Nanobody variants against an HscB co-chaperone homolog

Target, a co-chaperone protein HscB homolog from Gammaproteobacteria: MFKDKNFFDVFSSPTTFQVDLTALAVQYRELQAQVHPDRVAGGTEQEKLQAIQATSLLNEAYETLQSPQRRAAYLLELQGVDVGQVNQADLSPALLMEQIELREQLEELPRDESALGQLEQLRESIEQRQSDCQASFAKVIEQDNPADAKKHYYEMQYFAKLTAEIESLEEDLLGY

Starting nanobody (both chains numbered sequentially as shown): EVQLVESGGGLVQAGGSLRLSCVASGINISNNFMAWYRQPPGNERDWVATIENRNTLYADSVKGRFTVSRDNAKNTLYLQMNSLEPEDTATYYCWDIEDNIWGQGTLVTVSS

Folding the sequences together gives this model.
Amino acid sequence: MFKDKNFFDVFSSPTTFQVDLTALAVQYRELQAQVHPDRVAGGTEQEKLQAIQATSLLNEAYETLQSPQRRAAYLLELQGVDVGQVNQADLSPALLMEQIELREQLEELPRDESALGQLEQLRESIEQRQSDCQASFAKVIEQDNPADAKKHYYEMQYFAKLTAEIESLEEDLLGY
Amino acid sequence: EVQLVESGGGLVQAGGSLRLSCVASGINISNNFMAWYRQPPGNERDWVATIENRNTLYADSVKGRFTVSRDNAKNTLYLQMNSLEPEDTATYYCWDIEDNIWGQGTLVTVSS
Repeated sequence: MFKDKNFFDVFSSPTTFQVDLTALAVQYRELQAQVHPDRVAGGTEQEKLQAIQATSLLNEAYETLQSPQRRAAYLLELQGVDVGQVNQADLSPALLMEQIELREQLEELPRDESALGQLEQLRESIEQRQSDCQASFAKVIEQDNPADAKKHYYEMQYFAKLTAEIESLEEDLLGY
Repeated sequence: EVQLVESGGGLVQAGGSLRLSCVASGINISNNFMAWYRQPPGNERDWVATIENRNTLYADSVKGRFTVSRDNAKNTLYLQMNSLEPEDTATYYCWDIEDNIWGQGTLVTVSS
């Protein structure tokens, strides 16, 4: 059913970084209803196995495309880039310094509720940087320059990690 | 227990060399985003060097004299300090930026 299709083809979506997540979710539900094993409950064992395999692929494709980080990695892999390999040339000195400075700001915050305002300002700054990295990735991946796109992919991951650290610190400050 | 432990500090004459070690236990620091910082007596903590995978970056004051490296098999970060000057006198800390863990520091004193 989905043999020889990339994940974007499964949803009849352009192979691009920018994705309408609402439309993707609608397509996912419609396709899931079409391929679900319950639709073929009276079928042959081959038909049931094919339905299970199609459902599994559909779920993997959806989970991949709904995540900006996984979607970016998938697009790079389609262009022959192995994102699982460490590549020392992919990070700029400016990014490394920015990460050091942001993490120093987190470390210097008070360990009480007086830090929440500063933490929110820091979160907003980091979210803007992540949005900028995603926009840069989207632009560069369309220009058939996977090395530059991989750079923005790694940048996205570093800012996502800072966001997770901020969320963890917020939980600690609020007493969760 | 998760910790970073620095060692290799001490008293050295100007122009000398020291090699600092930062040994991680309870975590794996292989290829992590790591840094060396130093705090001169009575001053704020200053960035010295950074390593991420094999990418390195140095503060201008130490470039050409200091080298950051690591041995993933030994779970250890190093700072080779050559041509030491009295201004390099400080407590040196390693920081695992990936896991947000600081070491306890090791004192380096460079005499005239």

All structures and binding outcomes here are predictions from modeled complexes, and none was measured.

1. Within the binder, the F33T/L57E change decreased predicted affinity for the target relative to the starting design. It put a small polar residue in CDR1 and an acid in CDR2, each in place of a hydrophobic side chain. Neither the start nor the variant could be placed reliably on the target, so no contacts explained the drop. The starting design was kept.

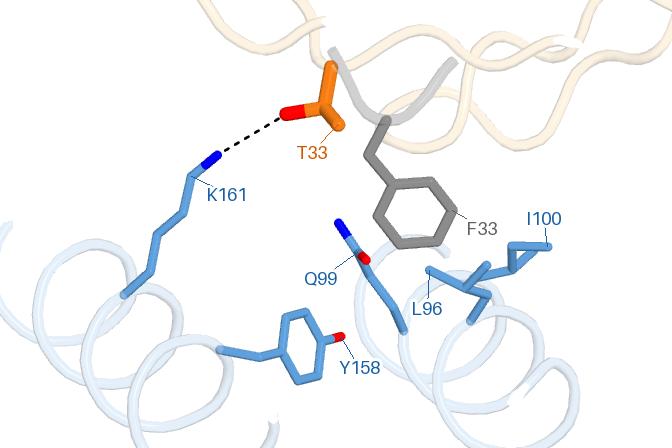
F33T near target residues L96, Q99, I100, Y158 and K161, with the old side chain in gray, the new one in orange and the target's residues in blue. Here and below, any dashes link polar atoms that lie close in one sampled model; a bond that most other predictions lack is treated as absent in the text.

2. With F33N, the binder's modeled hold on the target loosened compared with the start. The position of the binder again remained uncertain. As a single mutation, this suggested that a short polar amide was a poor substitute for the hydrophobic ring at CDR1 position 33, though no particular contact could be blamed. The starting design stayed in place.

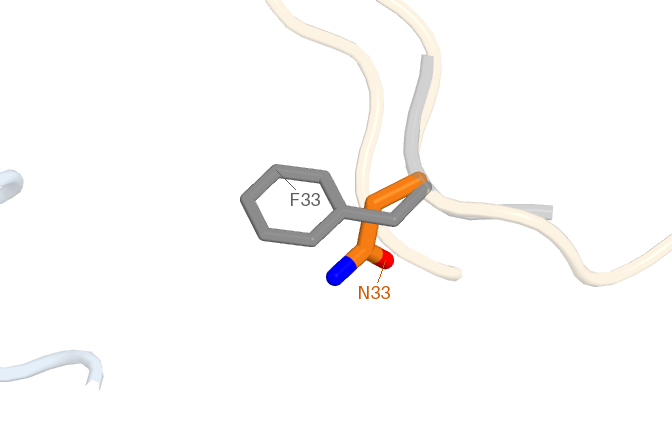
F33N, with the old binder laid onto the new pose and no target residue close enough to be drawn.

3. Once T50Y/E52D was made, the predicted interaction with the target was weaker than that of the start. Both mutations lay in CDR2, one adding a bulky ring and the other shortening an acidic side chain. The variant had no dependable binding mode from which to read a cause, and it was dropped.

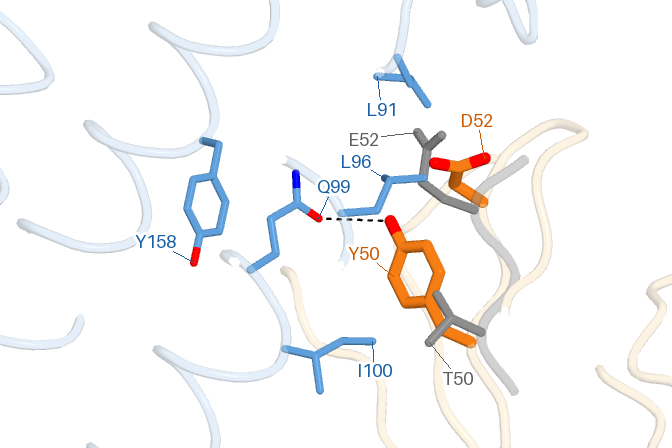
T50Y and E52D, shown with target residues L91, L96, Q99, I100 and Y158.

4. The T50V/I97L mutations boosted predicted affinity over the start, and a well-defined complex appeared for the first time. The binder's V50 in CDR2 and L97 in CDR3 both rested against the target's I100. L97 also lay against the target's R103 and hydrogen-bonded to it through the backbone. Valine is about the size of threonine but has a methyl in place of the hydroxyl, which plausibly suited an exposed hydrophobic residue on a target helix, while leucine offered a different shape from isoleucine. The share of each was unknown. Both were carried forward in what became the best design so far.

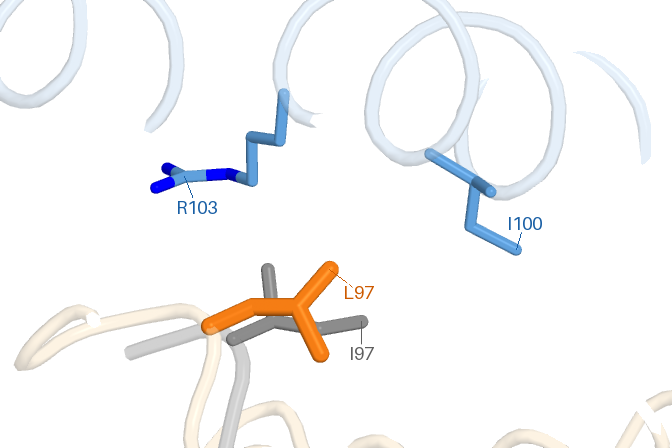
I97L beside target residues I100 and R103.

5. The F33E/N100D mutant showed greatly diminished predicted binding relative to the best design so far. Before the change, the binder's F33 had nestled against the target's L96, Q99 and Y158, and the binder's N100 in CDR3 had only grazed the target's E107. Afterward the complex was no longer well defined. A charge at position 33 would be costly to bury against that largely nonpolar patch, and an aspartate near E107 could be repelled by it. Either might have been responsible, and neither was kept.

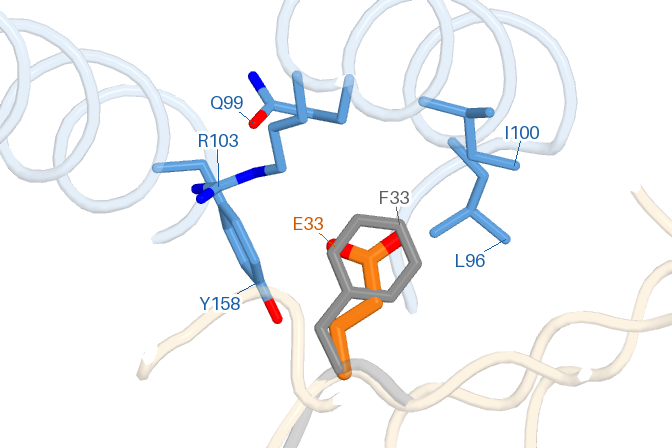
F33E with target residues L96, Q99, I100, R103 and Y158, the variant laid onto the earlier design's pose.

6. Taken alone, N55V was predicted to make the binder hold the target much more tightly than the best design so far. In CDR2, N55 had touched the target's D90 and L96 and formed a hydrogen bond to the backbone of L91. V55 gave up that bond and sat against the target's Q88 and L91. The neighboring binder residue T56 gained a backbone hydrogen bond to Q88, while the binder's E52 lost its contact with L91. A compact hydrophobic side chain seemed to fit beside the leucine better than an amide did, and may have let CDR2 settle against this stretch of the target. N55V was carried forward.

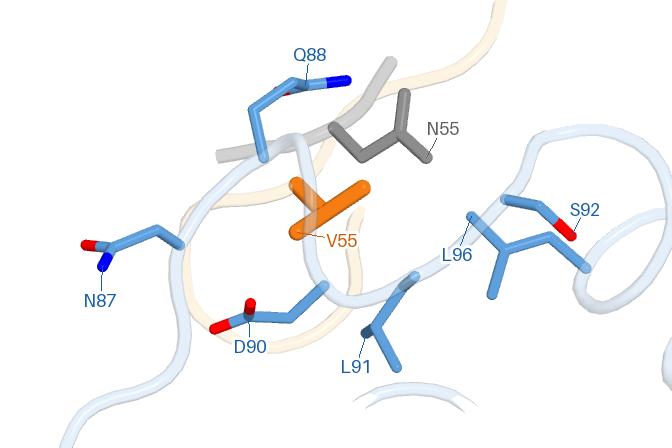
N55V among target residues N87, Q88, D90, L91, S92 and L96.

7. The F33Y/T56K change in the binder sharply decreased its predicted affinity compared with the best design so far. In that design, F33 leaned on the target's Q99 and T56 made the backbone hydrogen bond to the target's Q88. The variant could not be positioned with any certainty. The added hydroxyl at position 33 may have been hard to accommodate, or the long, charged lysine may have unsettled CDR2, but the two effects could not be separated. Both mutations were discarded.

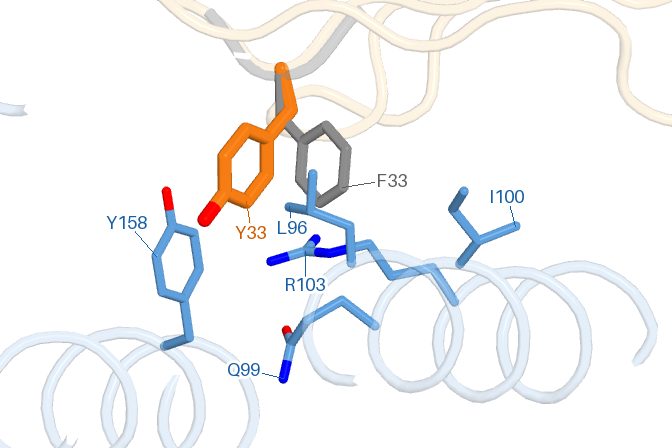
F33Y with target residues L96, Q99, I100, R103 and Y158, the variant laid onto the earlier design's pose.

8. With N53W, the predicted hold on the target became much looser than in the best design so far. N53 in CDR2 had only brushed the target's V86 and Y158, whereas the tryptophan pressed against V86 and L91. The binder's E52 also reached the target's L91, and V55 reached L96, but the backbone hydrogen bond from T56 to the target's Q88 disappeared. The large ring probably pushed CDR2 out of its favored seating, at a cost that the extra nonpolar contact did not repay. N53 was retained.

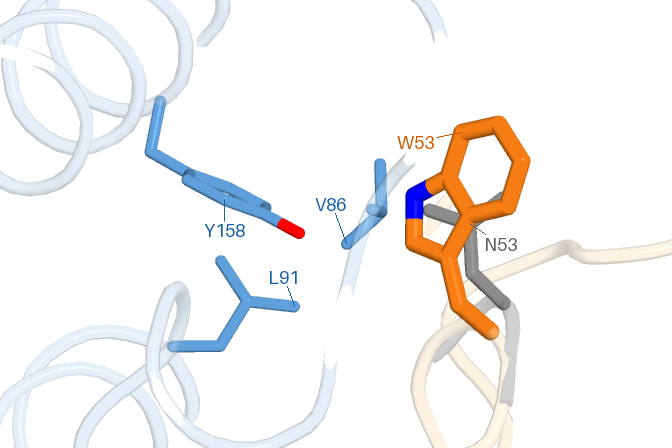
N53W next to target residues V86, L91 and Y158.

9. Once E52F/V55Y was introduced, the modeled interaction was severely undermined relative to the best design so far. The binder's E52 had lain against the target's Y158 and hydrogen-bonded to it, and V55 had fitted against the target's Q88 and L91. With two aromatic rings in CDR2, no reliable binding mode remained. Phenylalanine could not supply the hydrogen bond, and the combined bulk may have crowded the loop. The pair was not carried forward.

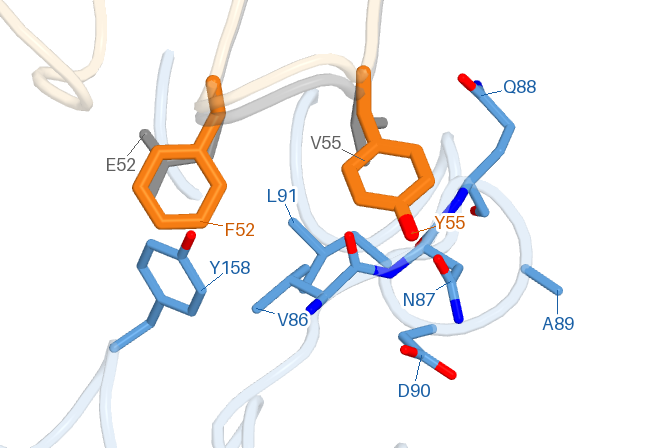
E52F and V55Y with target residues V86, N87, Q88, A89, D90, L91 and Y158, the variant laid onto the earlier design's pose.

10. The L97F/E98K mutations in CDR3 compromised predicted affinity compared with the best design so far. The binder's L97 had contacted the target's I100 and R103, with a backbone hydrogen bond to the latter, and E98 had formed a salt bridge with the target's K161. The variant bound in a different pose, with F97 against the target's P93 and M97 and with K98 lacking a consistent partner. A lysine facing K161 would be expected to be repelled, and the larger ring may not have fitted the leucine's place. Neither mutation was kept.

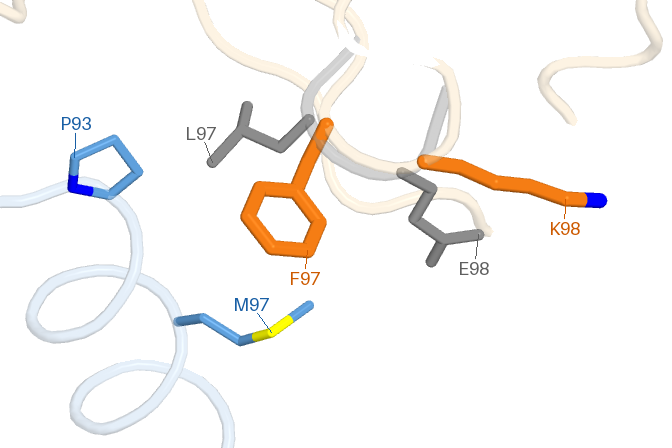
L97F and E98K with target residues P93 and M97, the old binder laid onto the new pose.

11. In the F33M/E98Y mutant, predicted binding was enhanced over the best design so far. Where the binder's F33 had touched only the target's Q99, M33 reached both Q99 and Y158. Y98 gave up the salt bridge to the target's K161 and instead lay against R103 and K161. The binder's framework residue W47 also gained a contact with the target's I100. Methionine probably kept position 33 hydrophobic while adapting more freely to the surface, and a tyrosine ring can rest along the long side chains of arginine and lysine. The salt bridge was therefore dispensable in this setting, although the gain could not be assigned to either mutation. Both were carried forward.

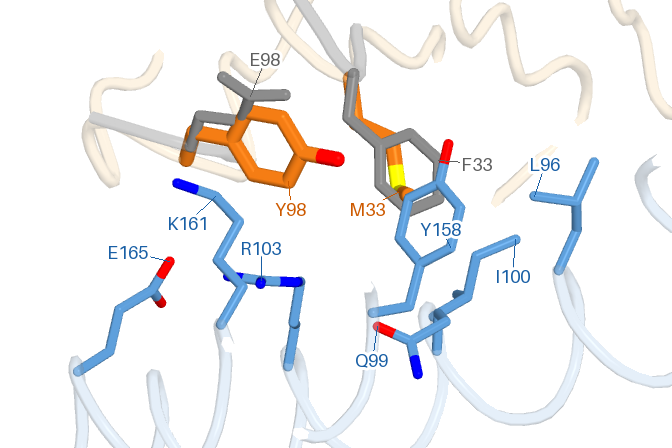
F33M and E98Y among target residues L96, Q99, I100, R103, Y158, K161 and E165.

12. The R54S/T56L variant was predicted to bind about as tightly as the best design so far. The binder's R54 had only skimmed the target loop from Q85 to Q88, and S54 still skimmed N87 and Q88. L56 made no lasting contact, so the backbone hydrogen bond to the target's Q88 was lost, as was the contact between the binder's W47 and the target's I100. In exchange, the binder's N53 touched the target's L91 and hydrogen-bonded to Y158, and V55 reached L96. Gains and losses apparently balanced, suggesting that neither the arginine nor the Q88 bond was essential. The variant was not adopted.

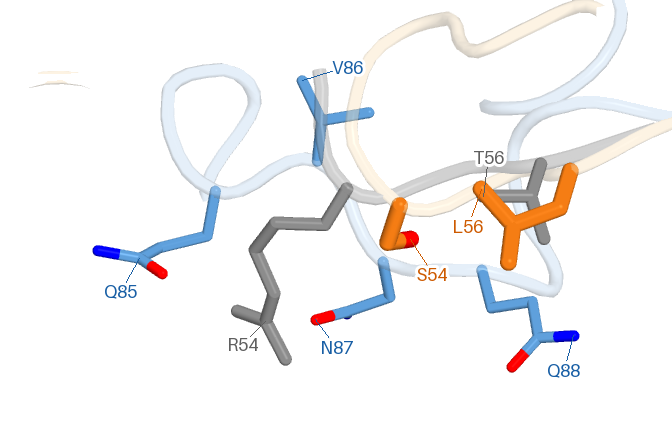
R54S and T56L beside target residues Q85, V86, N87 and Q88.

13. Within CDR2, the E52D/N53D change left predicted affinity about level with the best design so far. The shorter D52 kept the hydrogen bond to the target's Y158 but not the snug side-chain contact, and D53 touched the target's V86 as N53 had. The binder's V55 gained a contact with V86, while M33 drew away from the target's Q99 and Y158, and L97 from its I100. These conservative swaps may have been tolerated because they preserved a hydrogen-bond acceptor at position 52 and a small side chain at 53. The best design so far was unchanged.

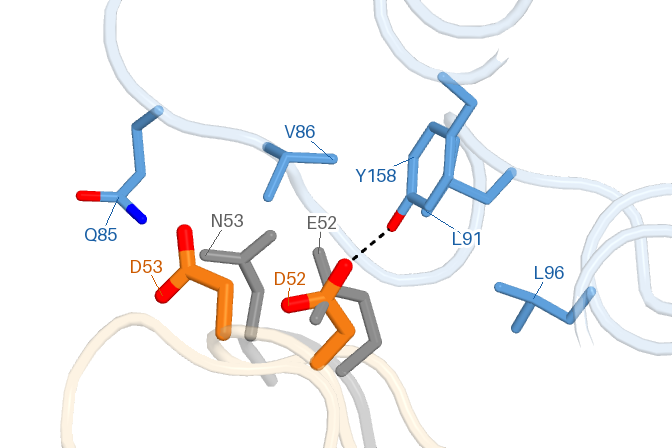
E52D and N53D with target residues Q85, V86, L91, L96 and Y158.

14. With E52P/R54Y, the computed hold on the target loosened compared with the best design so far. P52 sat against the target's L91 and L96, and the hydrogen bond that E52 had made to Y158 was gone. Y54 found no stable partner, where R54 had lightly touched the target loop. The binder's Y37 gained a contact with the target's I100, but L97 lost its own, and M33 left the target's Q99. Loss of the Y158 bond or the backbone constraint of proline could have explained the decline, though a role for the tyrosine was not excluded. Both mutations were dropped.

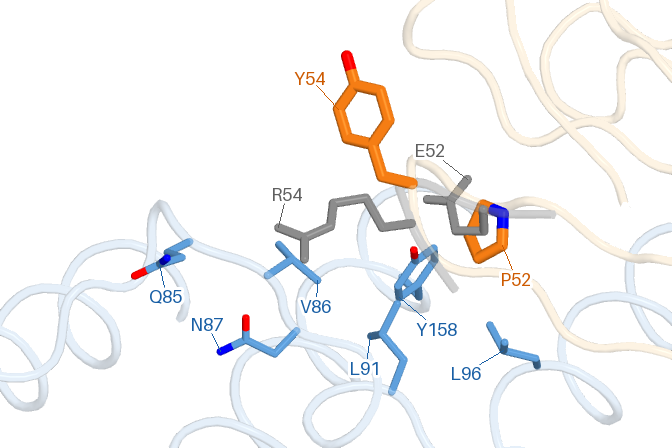
E52P and R54Y with target residues Q85, V86, N87, L91, L96 and Y158.

15. Once V55Y was made on its own, the predicted interaction was weaker than in the best design so far. V55 had contacted the target's Q88 and L91. The tyrosine spread across V86, N87, Q88 and L91 and hydrogen-bonded to the backbone of the first three. However, the binder's T56 lost its backbone bond to Q88, and L57 lost its contact with the target's L96. As with N53W, a large ring seemed to gain local contacts by displacing its neighbors. This also suggested that V55Y had contributed to the decline in variant 9. Valine was retained.

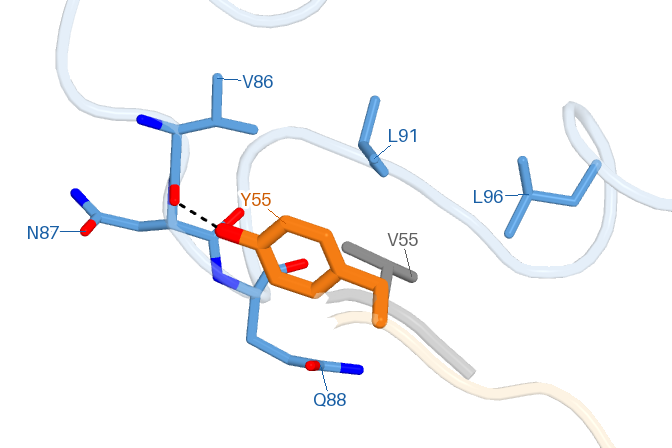
V55Y among target residues V86, N87, Q88, L91 and L96.

The best design overall was variant 11, carrying F33M/T50V/N55V/I97L/E98Y. It had a confidently modeled interface and was predicted to bind far better than the start.

Final sequence: EVQLVESGGGLVQAGGSLRLSCVASGINISNNMMAWYRQPPGNERDWVAVIENRVTLYADSVKGRFTVSRDNAKNTLYLQMNSLEPEDTATYYCWDLYDNIWGQGTLVTVSS

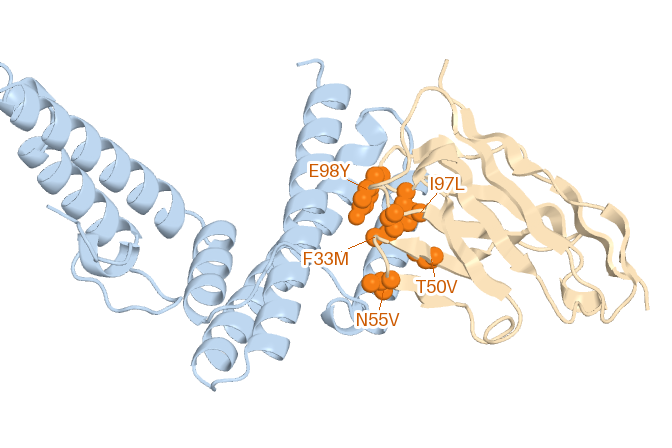
The whole final complex, with the target in pale blue, the binder in pale orange and the side chains that differ from the start as orange spheres.

The predictions favored hydrophobic coverage of the target's I100, supplied by the binder's W47, V50 and L97, with L57 covering the target's P93 and L96. At binder position 33, facing the target's Q99 and Y158, they favored a nonpolar side chain such as methionine or phenylalanine. In CDR2 they favored an acid at 52 to hydrogen-bond with the target's Y158, a small residue at 53 beside V86, and a compact valine at 55 against Q88 and L91. Positions 54 and 56 tolerated serine and leucine together.

On the other side of the interface, the favored design placed Y98 against the target's R103 and K161, and W95 against R103, E104 and E107. The binder's Y37 and W102 hydrogen-bonded to the target's E104 and E107, respectively, and its N100 also touched E107. The binder's D46 sat near the like-charged E104 of the target, a possible liability that was never tested.

The clearest things to avoid, by these predictions, were bulky aromatics at binder positions 53 and 55, even when they added contacts. Variants with a polar or charged residue at 33, phenylalanine or proline at 52, lysine at 56 or 98, phenylalanine at 97 or aspartate at 100 were also disfavored, though most of that evidence came from paired mutations.